# Designing a minibinder against a tyrosine recombinase domain protein

The target is a Tyr recombinase domain-containing protein, possibly just one domain of it: MNAILTVTEFDRIRRNLEQVSDTWADLWTLLSLTRLRVTQLLRCRYQDINEGIISLPGHGGVNEQQLTLSYTALAIISHRRKRHPFDIFLFQSHSRRVSPPQGPVTLIAFNTALKRASRGATHKTVSSRSALWVTTVTRRATG

The starting design is a 73-residue minibinder: QSFFFLFGPKPETEEDFDALLEFFIRLLRSLSGDSDSEDSVEPLSPAERAEYKAEFREEATGDGEAFVKKLLQ

Modelled complex:
Amino acid sequence: MNAILTVTEFDRIRRNLEQVSDTWADLWTLLSLTRLRVTQLLRCRYQDINEGIISLPGHGGVNEQQLTLSYTALAIISHRRKRHPFDIFLFQSHSRRVSPPQGPVTLIAFNTALKRASRGATHKTVSSRSALWVTTVTRRATG
Amino acid sequence: QSFFFLFGPKPETEEDFDALLEFFIRLLRSLSGDSDSEDSVEPLSPAERAEYKAEFREEATGDGEAFVKKLLQ
Repeated sequence: MNAILTVTEFDRIRRNLEQVSDTWADLWTLLSLTRLRVTQLLRCRYQDINEGIISLPGHGGVNEQQLTLSYTALAIISHRRKRHPFDIFLFQSHSRRVSPPQGPVTLIAFNTALKRASRGATHKTVSSRSALWVTTVTRRATG
Repeated sequence: QSFFFLFGPKPETEEDFDALLEFFIRLLRSLSGDSDSEDSVEPLSPAERAEYKAEFREEATGDGEAFVKKLLQ
């Protein structure tokens, strides 16, 4: 089920996520800016980014691909790198329950945070795929 | 890749344009310092907002590099 979100709804969800963790806010934002699947983004490492291009390995019959990152996406990634200079993954877990080296944050944790963040922001049903369906146009619904 | 069309179609109303502008201003200004949240970012004056709005309008058909760099300073 693909809810179409307005920019205002998208930003409300981002701000609600930010109150919990900037990691969730950045993940939500980068899903929209890159149009990658959440599992692809969770596997991204800083070493996979060279000169604004991210290299994504082949997985499950999907060929290796490269994506040119927008300046906005790069700004988010650079900001995260400054705050977490020793992380391997863009969205590395910093849970004290996990022995180093930590892997990325989990999809389950993100979906839980996203469900909570969406309740105060929109009446629409929201999933990680809703980041792909953001519109700049507020349209009056018919009938 | 057009800056406007990162999220889909071109805004049709001034209200939709302003919503997109506010999103980028909030996001990018929160990244310009060591702030943990956008709540610590000082509000823009009306003159500053007008300048960013004019530049956003001019950059919207391109990749937005100048606009993004200006907000990150």

The site on the target combines a helical surface, including V7, F10, D11, R14, R15, Y71, T72 and I76, with loop residues such as R35 and V134 to T138. The binder starts with its N-terminal loop along that last stretch, its first helix across the helical surface, and its third helix beside target Y71.

Every structure and binding outcome here comes from computation, with no experiment behind it. Each design is built on and compared with the reference, the best design so far. Residues belong to the binder unless marked as the target's.

1. S30T/E65N is predicted to diminish binding. Position 30, in the first helix, only grazes target H79 with either side chain. In the third helix, E65 hydrogen-bonds to target Y71 and lies against it, whereas the shorter asparagine hardly reaches it. That lost contact is the likelier cost, though the substitutions are not separated.

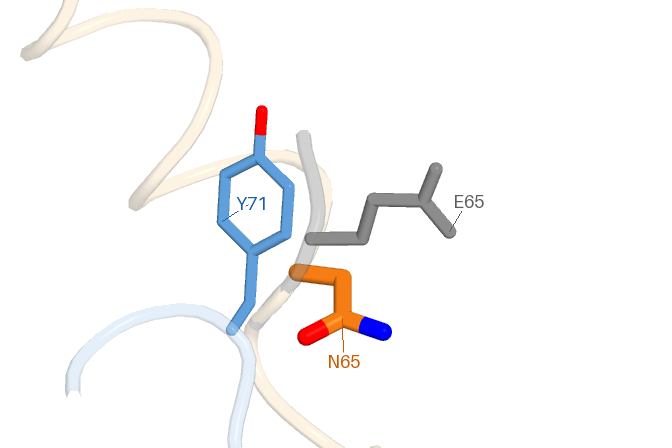
E65N beside target Y71, with the old side chain in gray, the new one in orange and target residues in blue. Here and below, any dashes link polar atoms that lie close in one sampled model; the text follows the consensus of the predictions, so the two can differ.

2. S30L/E38D is predicted to be severely damaging, leaving no reliable bound arrangement. Loop residue E38 forms salt bridges with target R14 and R15. Aspartate keeps the charge but may lack the reach, while leucine adds bulk near target H79.

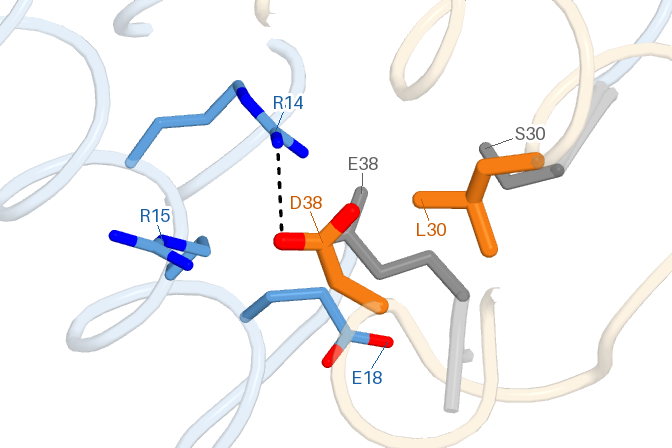
E38D and S30L with target R14, R15 and E18.

3. With S30T/V68Y, predicted binding falls sharply and the complex cannot be placed with confidence. V68 rests against target Y71 from the third helix, and a large aromatic ring may not fit there.

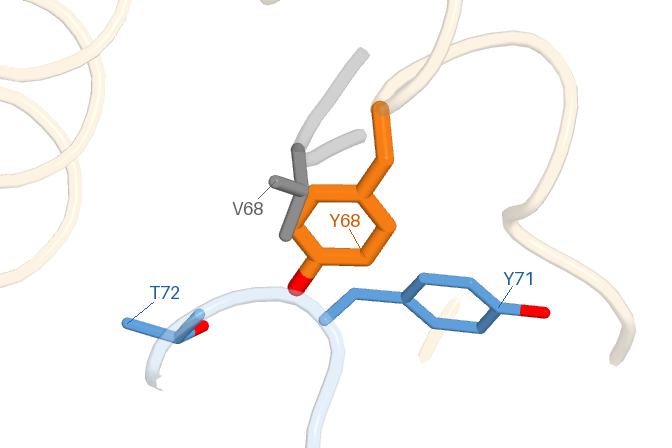
V68Y laid onto the earlier pose, with target Y71 and T72.

4. E38Y/L72M is also predicted to be highly damaging, with no dependable pose. Tyrosine removes the charge that pairs with target R14 and R15, and methionine replaces the third-helix leucine touching target A75. Either could be responsible.

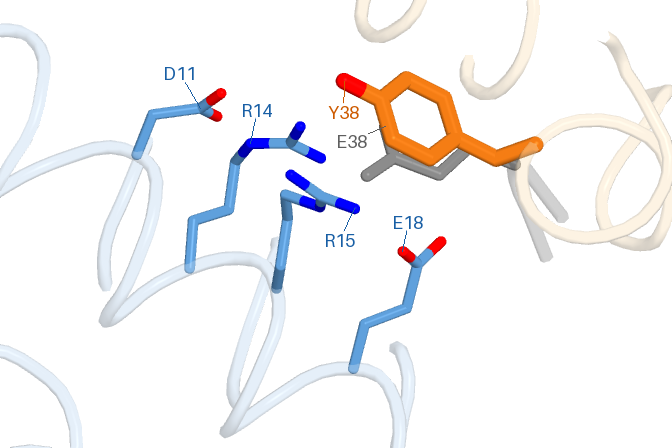
E38Y laid onto the earlier pose, with target D11, R14, R15 and E18.

5. S37H/V68N is predicted to diminish binding greatly, and the pose becomes uncertain. Loop residue S37 has no lasting target contact, which points tentatively to V68. Like tyrosine, polar asparagine may be a poor replacement for a compact hydrophobic group against target Y71.

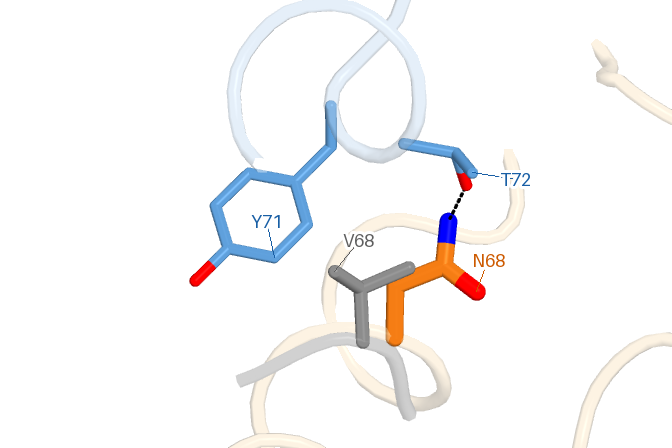
V68N with target Y71 and T72.

6. F4N is predicted to be damaging. Neither side chain holds a steady target contact from this spot in the N-terminal loop. The distant salt bridge between E38 and target R14 disappears, but the local contacts do not explain why.

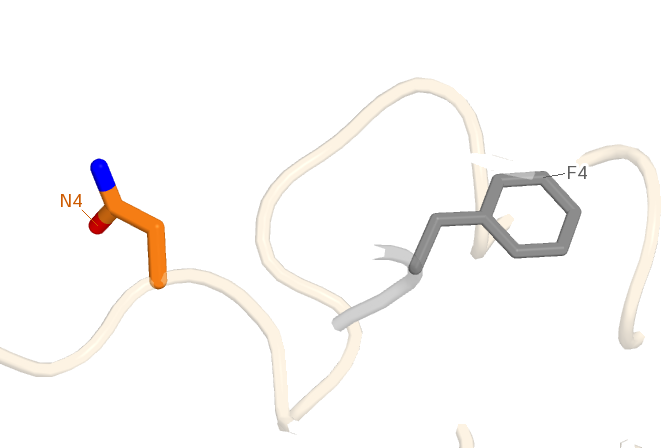
F4N with the old binder laid onto the new pose, and no target residue close enough to draw.

7. L6G/G8D is predicted to boost binding and becomes the reference. Position 6 trades its packing against target L33 for a backbone hydrogen bond to target R35. Position 8, previously barely in contact, now bonds backbone to backbone with target T136. Meanwhile F7 shifts from target F10 toward L33, and L20 loses touch with target T136. Together, the substitutions seem to let the loop settle into better backbone pairing.

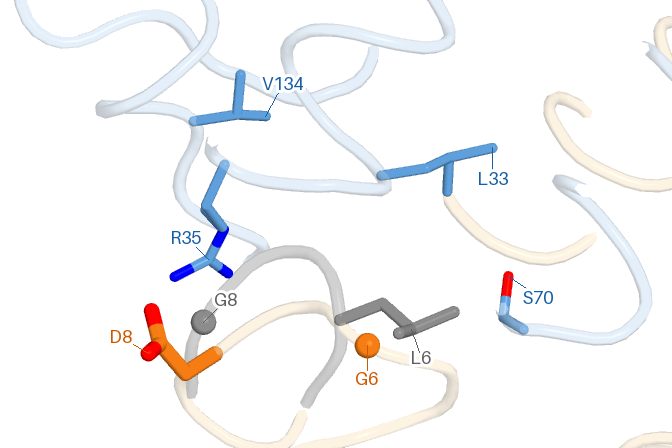
G8D and L6G with target L33, R35, S70 and V134.

8. P9E/P11Y is predicted to be strongly damaging. P9 makes a backbone hydrogen bond to target T136 and sits against V137, while P11 also leans on target T136. Glutamate keeps no steady contact, tyrosine merely brushes target R139, and the binder shifts, with F7 leaving target L33 and V134. The rigid prolines may help hold this loop in shape.

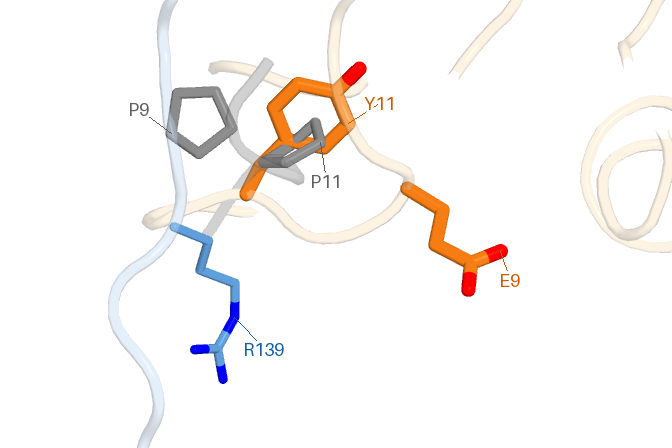
P9E and P11Y near target R139, with the old binder laid onto the new pose.

9. F5A/D16E/E65K is predicted to be advantageous, and all three carry forward. A5 lightly touches target S32 and L33, where phenylalanine had no stable contact. In the first helix, E16 still lies along target T136 to T138 but gives up aspartate's hydrogen bonds to T138. K65 loses the hydrogen bond to target Y71 yet stays against the ring, suggesting that a long side chain can suffice there. F7 also gains target V7, and D8 adds backbone pairing with target V134. No single substitution can claim the gain.

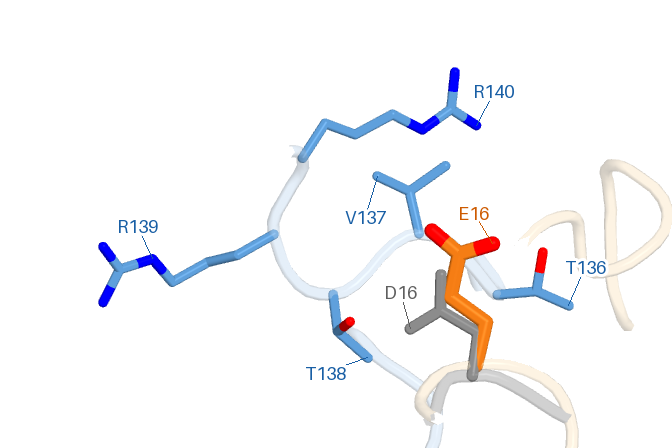
D16E with target T136, V137, T138, R139 and R140.

10. L28M is predicted to diminish binding sharply. This first-helix leucine only skims target T72 and A75. Methionine makes fuller contact with target T72, and L31 gains a backbone hydrogen bond to target H79, so the contacts do not account for the loss.

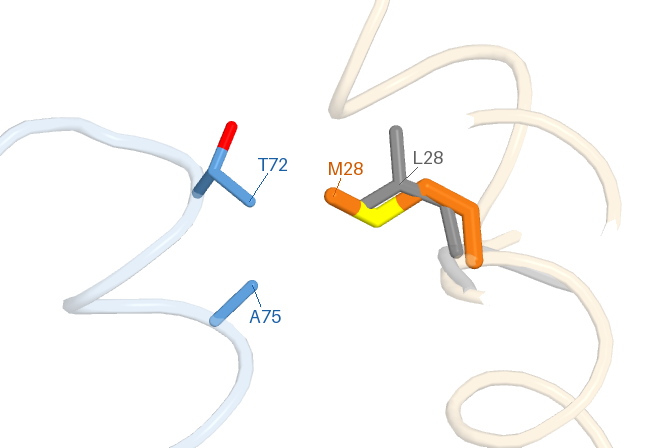
L28M with target T72 and A75.

11. For F7T/E15Q/L27Q, the prediction is severe damage and no trustworthy pose. F7 nestles against target V7, F10 and V134, and L27 reaches from the first helix to target R14, T29 and I76. Making both polar probably strips away important hydrophobic contact. E15 has only a marginal contact with target T138.

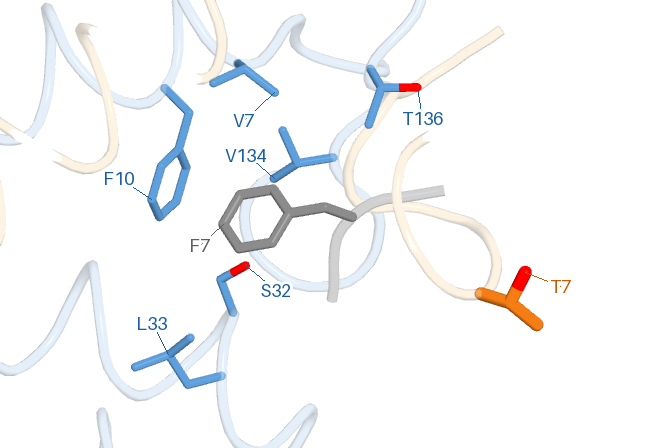
F7T laid onto the earlier pose, with target V7, F10, S32, L33, V134 and T136.

12. L20I/R26H, both in the first helix, is predicted to be damaging. Isoleucine keeps target V7 and adds T136. Histidine still touches target R15 and relieves the clash of positive charges, but the salt bridge to target D11 becomes a hydrogen bond. That weaker pairing may be the cost, as may isoleucine's poorer fit to a helix.

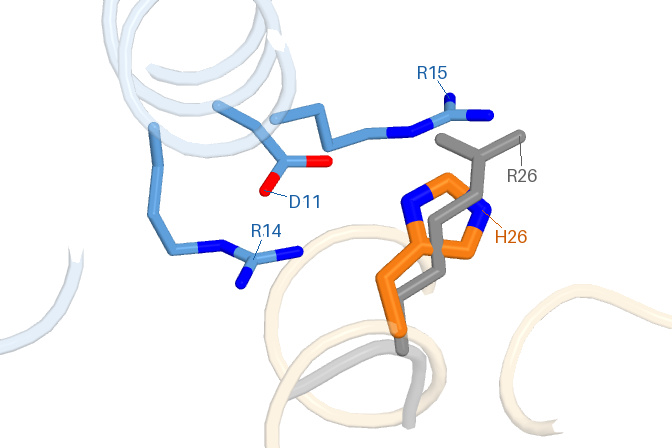
R26H with target D11, R14 and R15.

13. A5D/E15F/E16R is predicted to diminish binding drastically, with no convincing complex. A5 and E15 are peripheral, whereas E16 runs along target T136 to T138. Arginine there would bring positive charge near target R139 and R140, one plausible cause among the three changes.

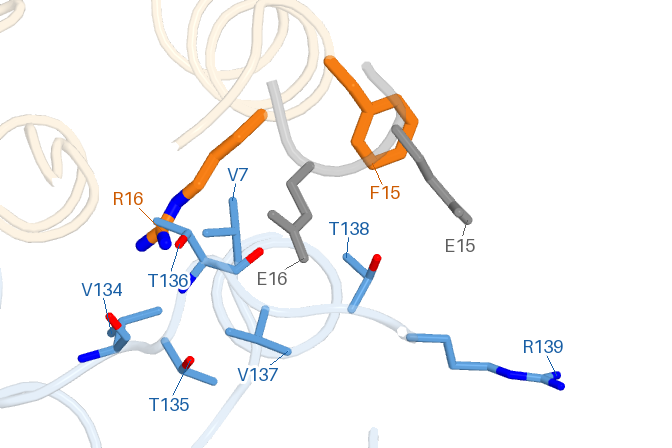
E16R and E15F laid onto the earlier pose, with target V7 and V134 through R139.

14. F7Y/E16S/L28D is predicted to be very damaging, and again no pose is reliable. Tyrosine adds a hydroxyl in the hydrophobic niche by target V7, F10 and V134. Serine shortens the reach toward target T136 to T138, and aspartate puts a charge near target T72 and A75. Any of these could contribute.

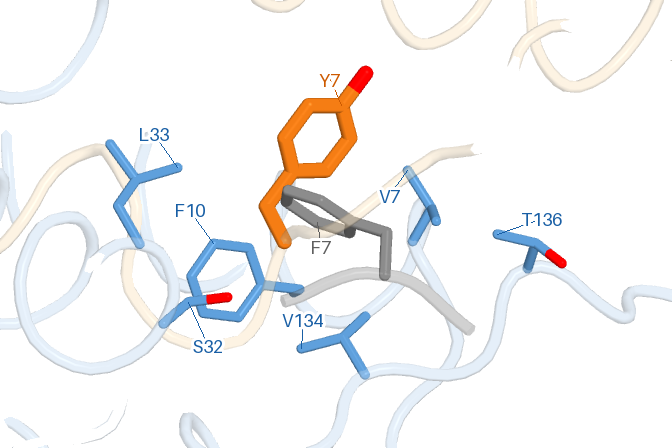
F7Y laid onto the earlier pose, with target V7, F10, S32, L33, V134 and T136.

15. F7N alone is predicted to diminish binding steeply. Asparagine leaves target V7, F10 and V134 for R35. Neighboring D8 loses both its salt bridge to target R35 and its backbone pairing with target V134 and T136. The phenyl ring appears to anchor the loop so that these polar contacts can form.

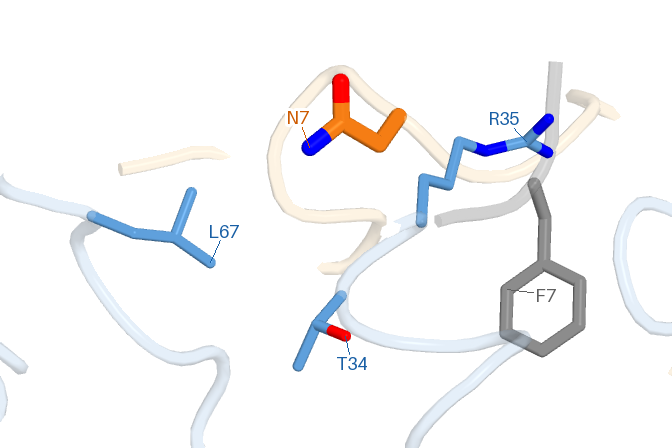
F7N with target T34, R35 and L67, with the old binder laid onto the new pose.

16. E15H/F23Y is predicted to be heavily damaging, leaving the binder's placement unresolved. F23, in the first helix, presses against target F10 and D11, where there may be no room for a hydroxyl. E15 hardly meets target T138, but its substitution cannot be ruled out.

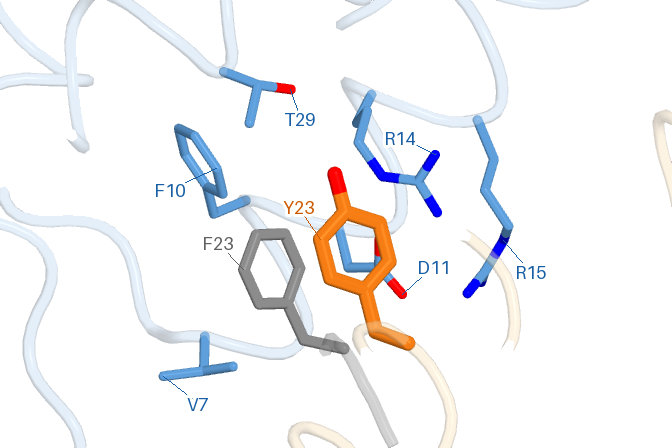
F23Y laid onto the earlier pose, with target V7, F10, D11, R14, R15 and T29.

17. A large loss of binding is predicted for P9H/R26L, which yields no credible pose. Histidine removes the proline beside target T136 and V137, and leucine cannot form the salt bridge to target D11. Both echo earlier losses, though neither is isolated here.

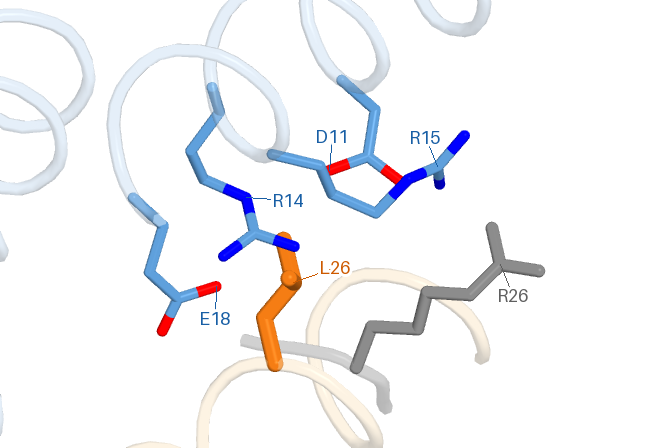
R26L laid onto the earlier pose, with target D11, R14, R15 and E18.

18. F24Y is predicted to boost binding and joins the reference. Both rings sit against target T72 from the first helix, and no new hydrogen bond appears. The hydroxyl may suit this partly polar spot, but the contacts leave the gain unexplained.

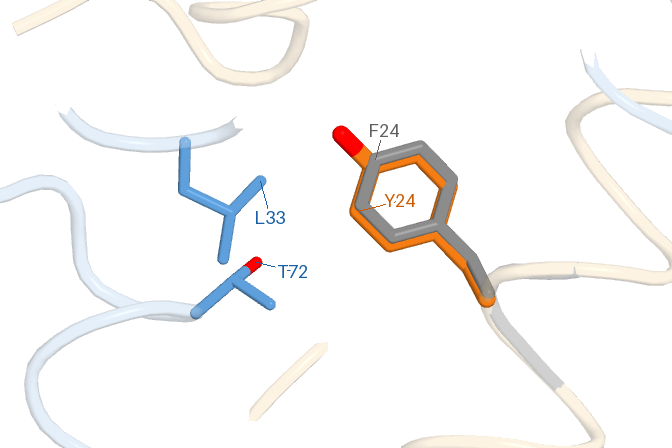
F24Y with target L33 and T72.

19. P9S is predicted to be damaging. Serine keeps the backbone hydrogen bond to target T136 and adds one through its side chain, but loses contact with target V137. F7 leaves target F10 and bonds through its backbone to R35. D8 turns to target T135, giving up its salt bridge to R35 and its backbone pairing with T136. New hydrogen bonds apparently do not make up for the shape and packing that proline supplies.

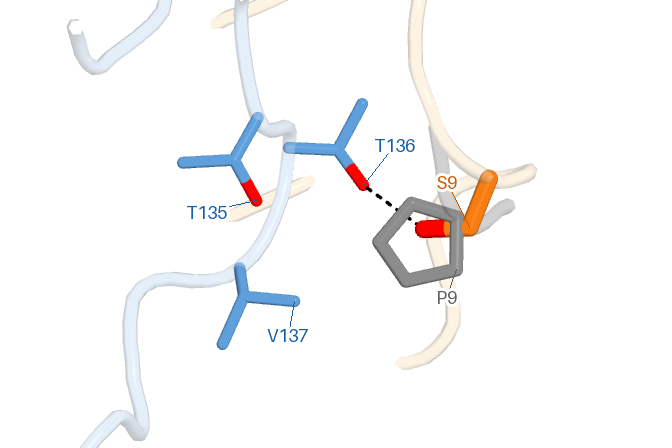
P9S with target T135, T136 and V137.

The best design overall is design 18, carrying F5A/L6G/G8D/D16E/F24Y/E65K. It has a confidently modelled interface and is predicted to bind far better than the start: QSFFAGFDPKPETEEEFDALLEFYIRLLRSLSGDSDSEDSVEPLSPAERAEYKAEFREEATGDGKAFVKKLLQ

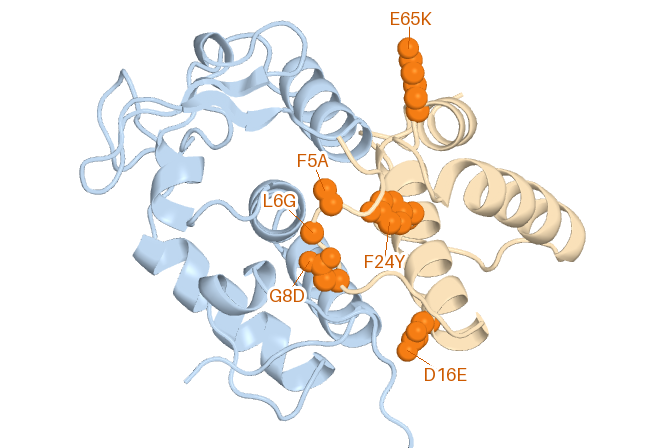
The final complex, with the target in pale blue, the binder in pale orange and side chains that differ from the start as orange spheres.

## What this target wants from a binder

The predictions favor a loop that pairs its backbone with target V134 and T136. Single substitutions support phenylalanine at position 7, against target V7, F10 and V134, and proline at position 9, against target V137. Small residues at 5 and 6 and aspartate at 8, near target R35, accompany the better designs, though they arrive in combinations.

In the first helix, the predictions favor tyrosine at 24 against target T72, and leucine over methionine at 28. Hydrophobic L20, F23, L27 and L31 cover the helical surface from target V7 to H79, while E16 follows target T136 to T138. R26 looks worth keeping, although its salt bridge to target D11 is absent from the final model. Beside target Y71, a long side chain at 65 and compact valine at 68 fare best. These preferences beyond 24 and 28 rest on combined substitutions or modelled contacts alone.

The predictions argue against polar replacements for F7, removing P9, and assuming that an extra contact or a conservative substitution must help. Even F4, with no steady target contact, is predicted to be costly to replace with asparagine.